# Side-chain changes in a minibinder against a halobacterial metallophosphoesterase

The target is a metallophosphoesterase from Halobacteria, possibly a single domain of the protein.

Target sequence: MARFLISDHHFGHANIIDYCDRPFSSVGEMDTTLLNRHYETVDADDLLVHLGDVAMDMSTGEDTIAYFSQLDGDLLVRGNHDVGLNPEDAPFPVVDHCTLSHDGYEFYCTHRPADVPETWDGWVLHGHHHNNDTETFPFVAHDRRRVNVSSELLDFRPLRLDALTALLDECPDGSRFRDVDAASECLDRGE

Starting design, a 92-residue minibinder: SNLTEKDEQYLREAKVSIRYLKKDKKKLKKYDEDSEEFKELLAGAKDQAFFFIRDFNKDFPEESIEAYKSYQEVKDFVDEAIELFGYEEEFR

The site spans helices and loops and faces two binder helices. Binder helix 1 runs from target Ala114, Phe137 and Arg112, past Asn132, to Asp18 and Tyr19. Helix 2 covers target Met56, Met58, Asn80 and His81. All structures and binding changes described here are computed predictions, not measurements. Each step modifies the working design, the best one so far.

## 1. Y10V+D24M+F50I

With Y10V+D24M+F50I in place, predicted binding is far weaker than for the starting design. Originally, binder Tyr10 rests against target Arg112 and Ala114, Asp24 hydrogen-bonds to target Tyr19, and Phe50 meets target Met58. The variant cannot be placed reliably, and no single change can be blamed.

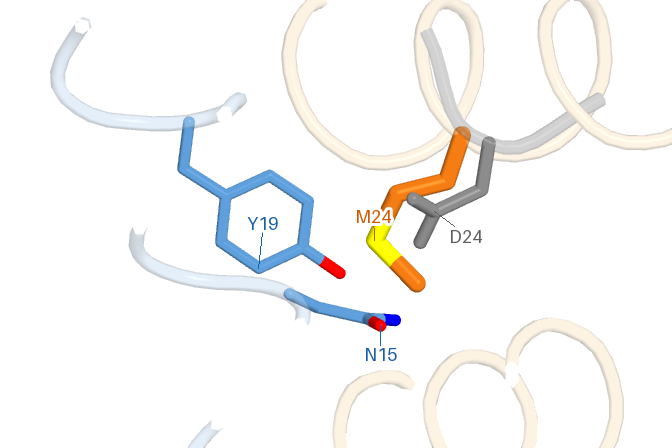
D24M near target Asn15 and Tyr19, overlaid on the earlier pose, with the old side chain gray, the new one orange and target residues blue. Each close-up shows one of several predicted models, with close polar atoms joined by dashes; some don't hold up in repeat predictions, and the text doesn't count them.

## 2. Y20W+R54P

The Y20W+R54P binder is predicted to bind far more weakly, with no dependable pose. Binder Tyr20 normally hydrogen-bonds to target Asn132, and Arg54 to the backbone of target Asn80. Tryptophan lacks the tyrosine hydroxyl, while proline cannot donate a hydrogen bond and may distort helix 2.

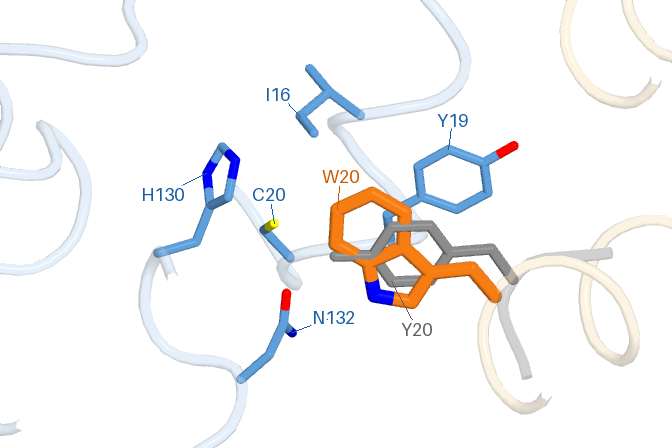
Y20W with target Tyr19, His130 and Asn132.

## 3. Y10F+F52M

With Y10F+F52M, predicted binding goes down. Binder Phe10 loses the tyrosine's steady contact with target Arg112 and Ala114, suggesting that the hydroxyl helps seat the ring. Position 52 has no lasting target contact in either form but could affect the binder's fold.

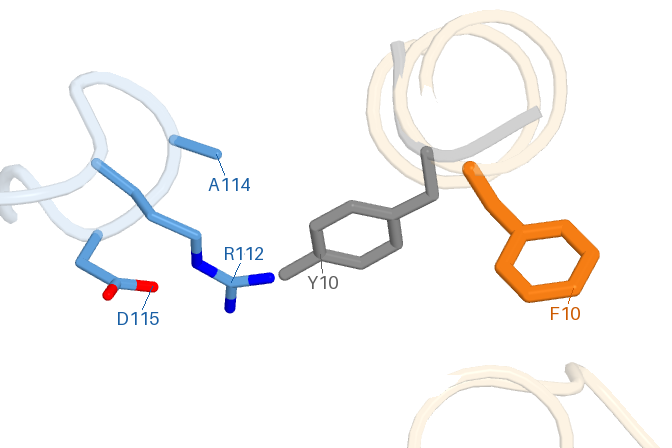
Y10F with target Arg112, Ala114 and Asp115.

## 4. Q9M+R12N+L41V

The modelled complex bearing Q9M+R12N+L41V is likely tighter, and this variant becomes the working design. Where binder Gln9 touches target Phe137, Met9 also reaches Pro113 and Ala114, a nonpolar patch that plausibly suits methionine. Binder positions 12 and 41 still only graze the target.

The pose shifts, adding salt bridges from binder Glu5 to target Arg144 and Arg146, and a hydrogen bond from binder Arg19 to target Asn132. The gain cannot be assigned to one change.

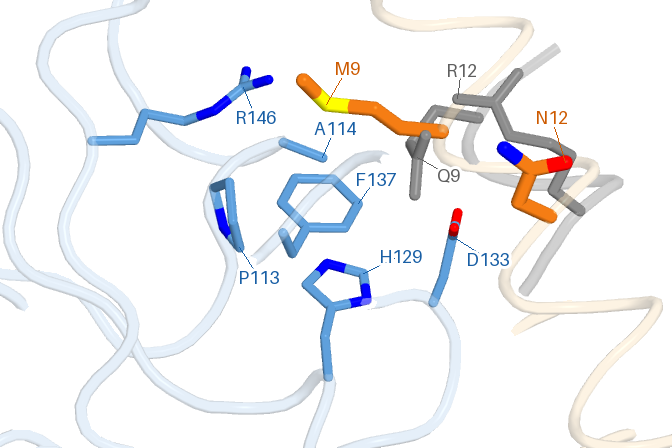
Q9M and R12N with target Pro113, Ala114, Asp133 and Phe137.

## 5. Y10F+V41L+S64D

With Y10F+V41L+S64D in place, computed binding is weaker than for the working design. Binder Phe10 only brushes target Ala114, and binder Lys6 loses its hydrogen bond to that residue's backbone. Positions 41 and 64 make little or no contact, so the missing hydroxyl is again a suspect.

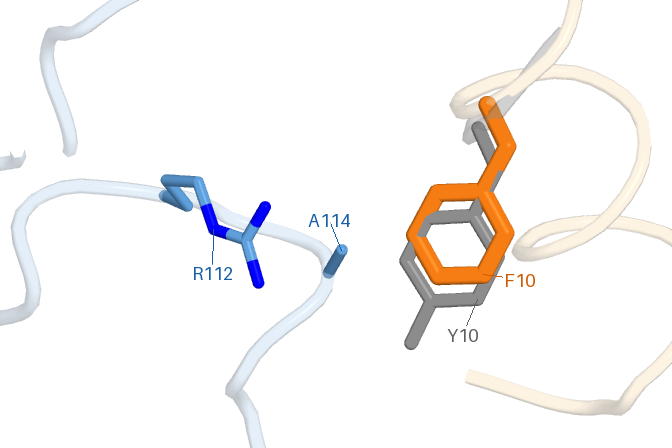
Y10F with target Arg112 and Ala114.

## 6. Y10D+R92L

The Y10D+R92L binder is expected to bind far more weakly, and its placement is uncertain. Short, charged aspartate probably cannot replace the ring of binder Tyr10 against target Ala114. Binder Arg92, in a loop, has no steady contact to lose.

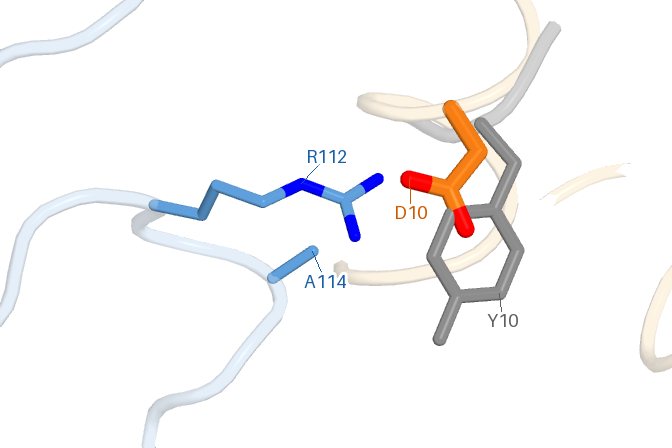
Y10D near target Arg112 and Ala114, overlaid on the earlier pose.

## 7. K27Y+E40D+A45L

With K27Y+E40D+A45L, predicted binding drops sharply. Binder Tyr27 touches target Asp18 but, being neutral, loses the lysine's salt bridge. On helix 2, the shorter Asp40 gives up packing against target Ala14, while position 45 stays marginal. Either loss may contribute.

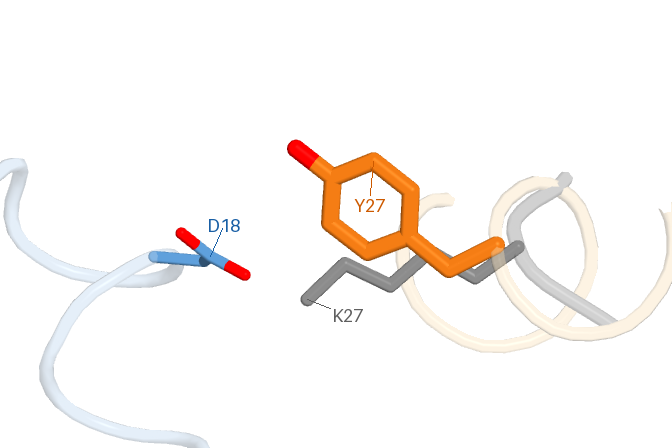
K27Y with target Asp18.

## 8. Y10L+Y20Q+D55T

The modelled complex bearing Y10L+Y20Q+D55T is likely much looser. Binder Leu10 no longer rests on target Ala114, Gln20 keeps target Tyr19 but loses Asn132, and Thr55 lacks the hydrogen bond to target Asn80. Contacts also change elsewhere, suggesting that the substitutions unsettle the wider interface.

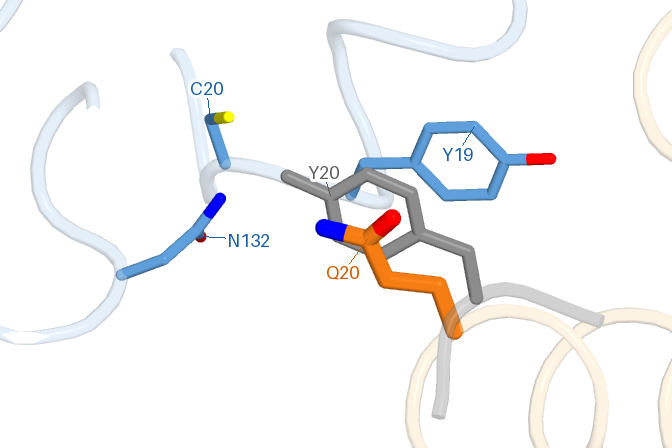
Y20Q with target Tyr19, Cys20 and Asn132.

## 9. E13R+R92P

With E13R+R92P in place, predicted binding is weaker. Binder Glu13 forms a salt bridge with target Arg112 and a hydrogen bond with His128. Arg13 instead lies against target Met56, Met58 and His81 in a different pose, possibly because Arg112 repels it. Binder position 92 remains without steady contact.

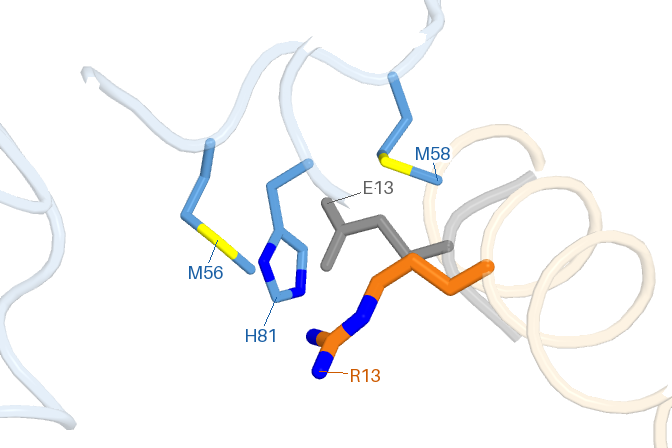
E13R with target Met56, Met58 and His81, the old binder overlaid on the new pose.

## 10. R19H+D24W

The R19H+D24W binder is predicted to bind far more weakly and has no reliable pose. Both changes replace hydrogen-bonding residues: binder Arg19 bonds to target Asn132, and binder Asp24 to target Tyr19. Histidine may be too short, or tryptophan too bulky.

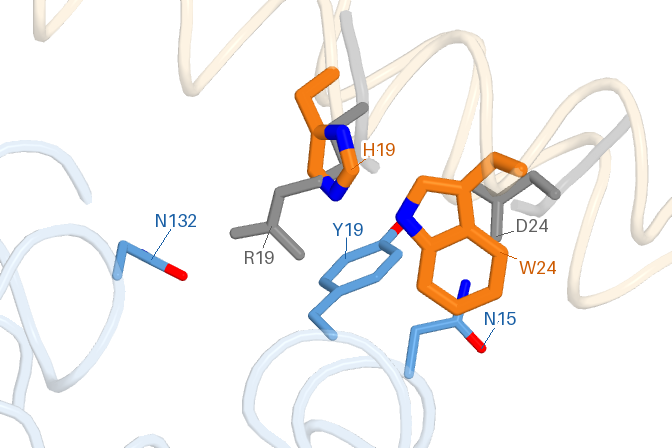
D24W and R19H near target Asn15, Tyr19 and Asn132, overlaid on the earlier pose.

## 11. K27R+D47E

With K27R+D47E, predicted binding stays about level, and the working design is unchanged. Binder Arg27 keeps the salt bridge to target Asp18, and Glu47 still lies against target Met56 and Met58. Conserved charges probably explain the tolerance. A new contact from binder Phe91 to target Met58 brings no evident benefit.

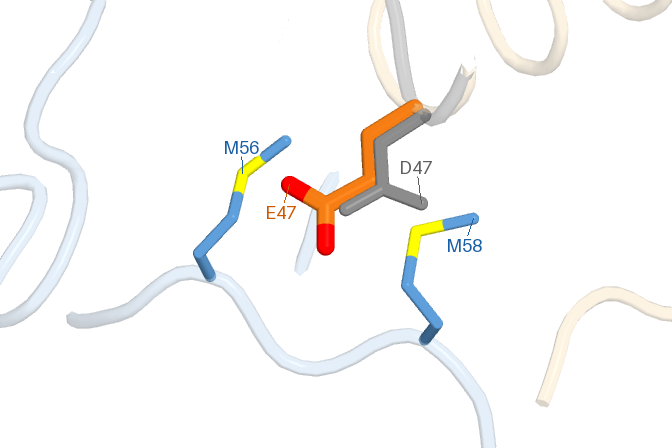
D47E with target Met56 and Met58.

## 12. D24A+E40Y+D55K

The modelled complex bearing D24A+E40Y+D55K is likely far looser, with no trustworthy geometry. The original binder residues contact target Tyr19, Ala14 and Asn80, respectively. Alanine cannot make the side-chain hydrogen bond of Asp24, and Lys55 may bring a positive charge too near target Arg112.

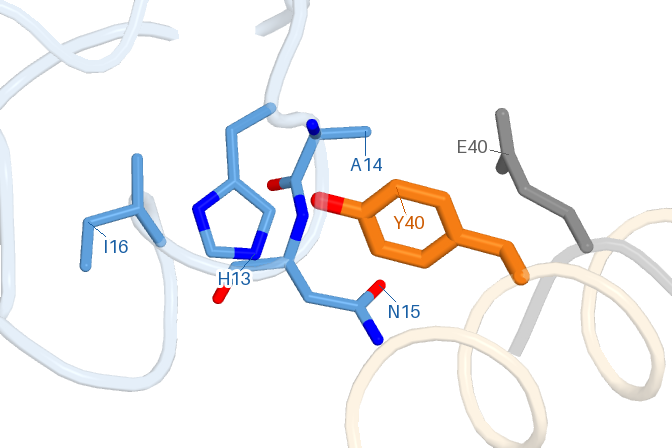
E40Y near target His13, Ala14, Asn15 and Ile16, overlaid on the earlier pose.

## 13. Y20R+E40N

With Y20R+E40N in place, computed binding is far weaker. Binder Arg20, like glutamine earlier, retains target Tyr19 but loses Asn132, suggesting that tyrosine is well shaped to span both. Binder Asn40 leaves target Ala14, and binder Glu5, Lys6 and Met9 also lose contacts.

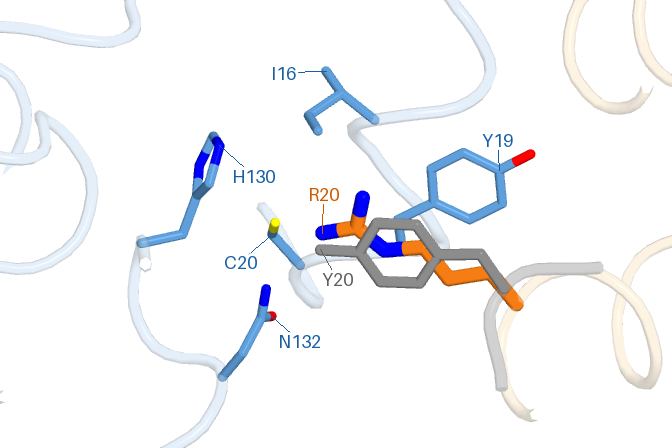
Y20R with target Tyr19, His130 and Asn132.

## 14. Y10D+R19M+R92F

The Y10D+R19M+R92F binder is expected to bind much more weakly. As in step 6, a design with Asp10 cannot be positioned with confidence. Loss of the ring against target Ala114 is a plausible shared cause, and binder Met19 also lacks arginine's donors for target Asn132.

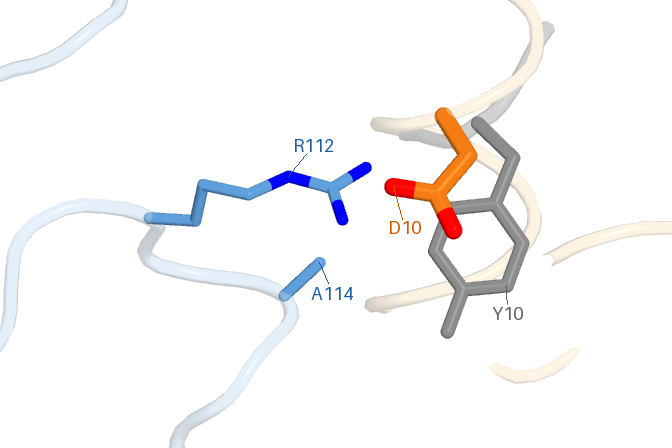
Y10D near target Arg112 and Ala114, overlaid on the earlier pose.

## 15. K6D+D24W+R92V

With K6D+D24W+R92V, predicted binding falls steeply, and no clear pose emerges. The hydrogen bonds from binder Lys6 to target Ala114 and from binder Asp24 to target Tyr19 are presumably disrupted. Every replacement of Asp24 tried fares badly, though always alongside other changes.

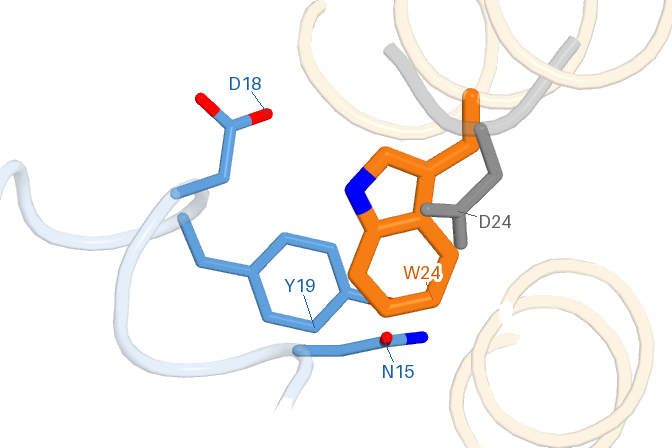
D24W near target Asn15, Asp18 and Tyr19, overlaid on the earlier pose.

## 16. D7E+D55E

The modelled complex bearing D7E+D55E is likely tighter, and both changes enter the working design. Binder position 55 trades its hydrogen bond to target Asn80 for a salt bridge with target Arg112, plausibly through glutamate's longer reach. Position 7 has no steady target contact, but glutamate there may stabilize helix 1.

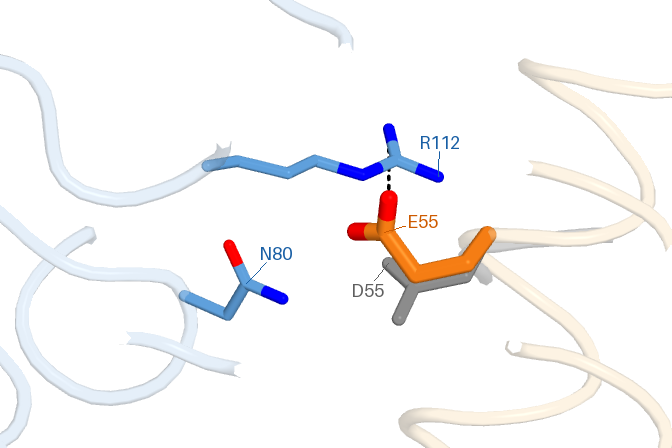
D55E with target Asn80 and Arg112.

## 17. M9L+R92Y

With M9L+R92Y in place, predicted binding is weaker. Binder Leu9 still meets target Ala114 and Phe137, while position 92 loses a glancing contact with target Ser59. Binder Glu5 loses its salt bridge to target Arg146, but binder Lys23 gains one to target Asp21. These mixed contacts do not clearly explain the decline.

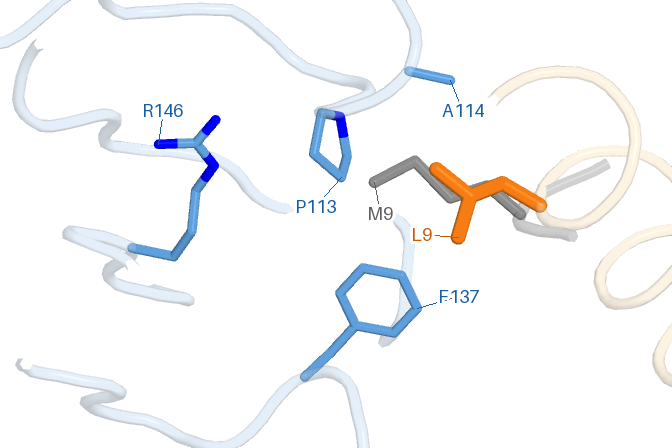
M9L with target Pro113, Ala114, Phe137 and Arg146.

## The final design and what the predictions favor

The best design comes from step 16. It carries D7E+Q9M+R12N+L41V+D55E and is predicted to bind far more strongly than the start, with a confidently modelled interface.

Final sequence: SNLTEKEEMYLNEAKVSIRYLKKDKKKLKKYDEDSEEFKEVLAGAKDQAFFFIREFNKDFPEESIEAYKSYQEVKDFVDEAIELFGYEEEFR

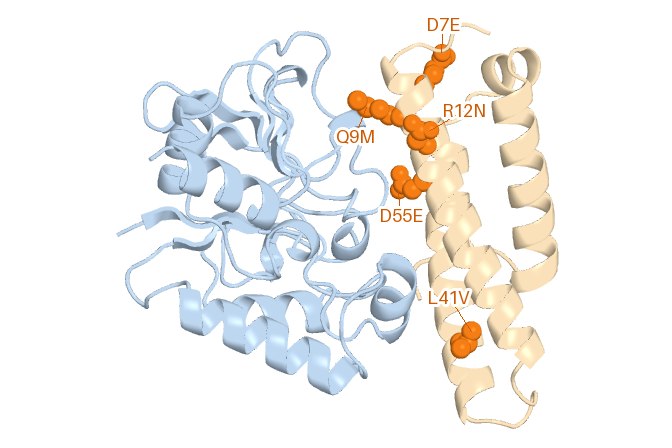
The final complex, with the target pale blue, the binder pale orange and side chains that differ from the start as orange spheres.

The predictions favor complementary charges: binder Glu13, Glu55 and Asp59 around target Arg112, binder Glu5 beside target Arg144 and Arg146, and lysine or arginine at position 27 facing target Asp18.

On helix 1, they favor Met9 and Tyr10 against the patch around target Ala114, with Lys6 bonding to its backbone. Further along, binder Arg19, Tyr20 and Asp24 supply hydrogen bonds to target Asn132 and Tyr19. On helix 2, aromatic Phe50 and Phe51 cover target Met58, and Arg54 bonds to the backbone of target Asn80.

The predictions disfavor replacing binder Tyr10 or Tyr20, even with another aromatic residue, and placing nonpolar side chains at position 24. They also weigh against charge reversal at 6, 13 or 55, loss of charge at 27, replacement of Glu40, and proline within helix 2. Because every step combines changes, these preferences for individual positions remain inferences.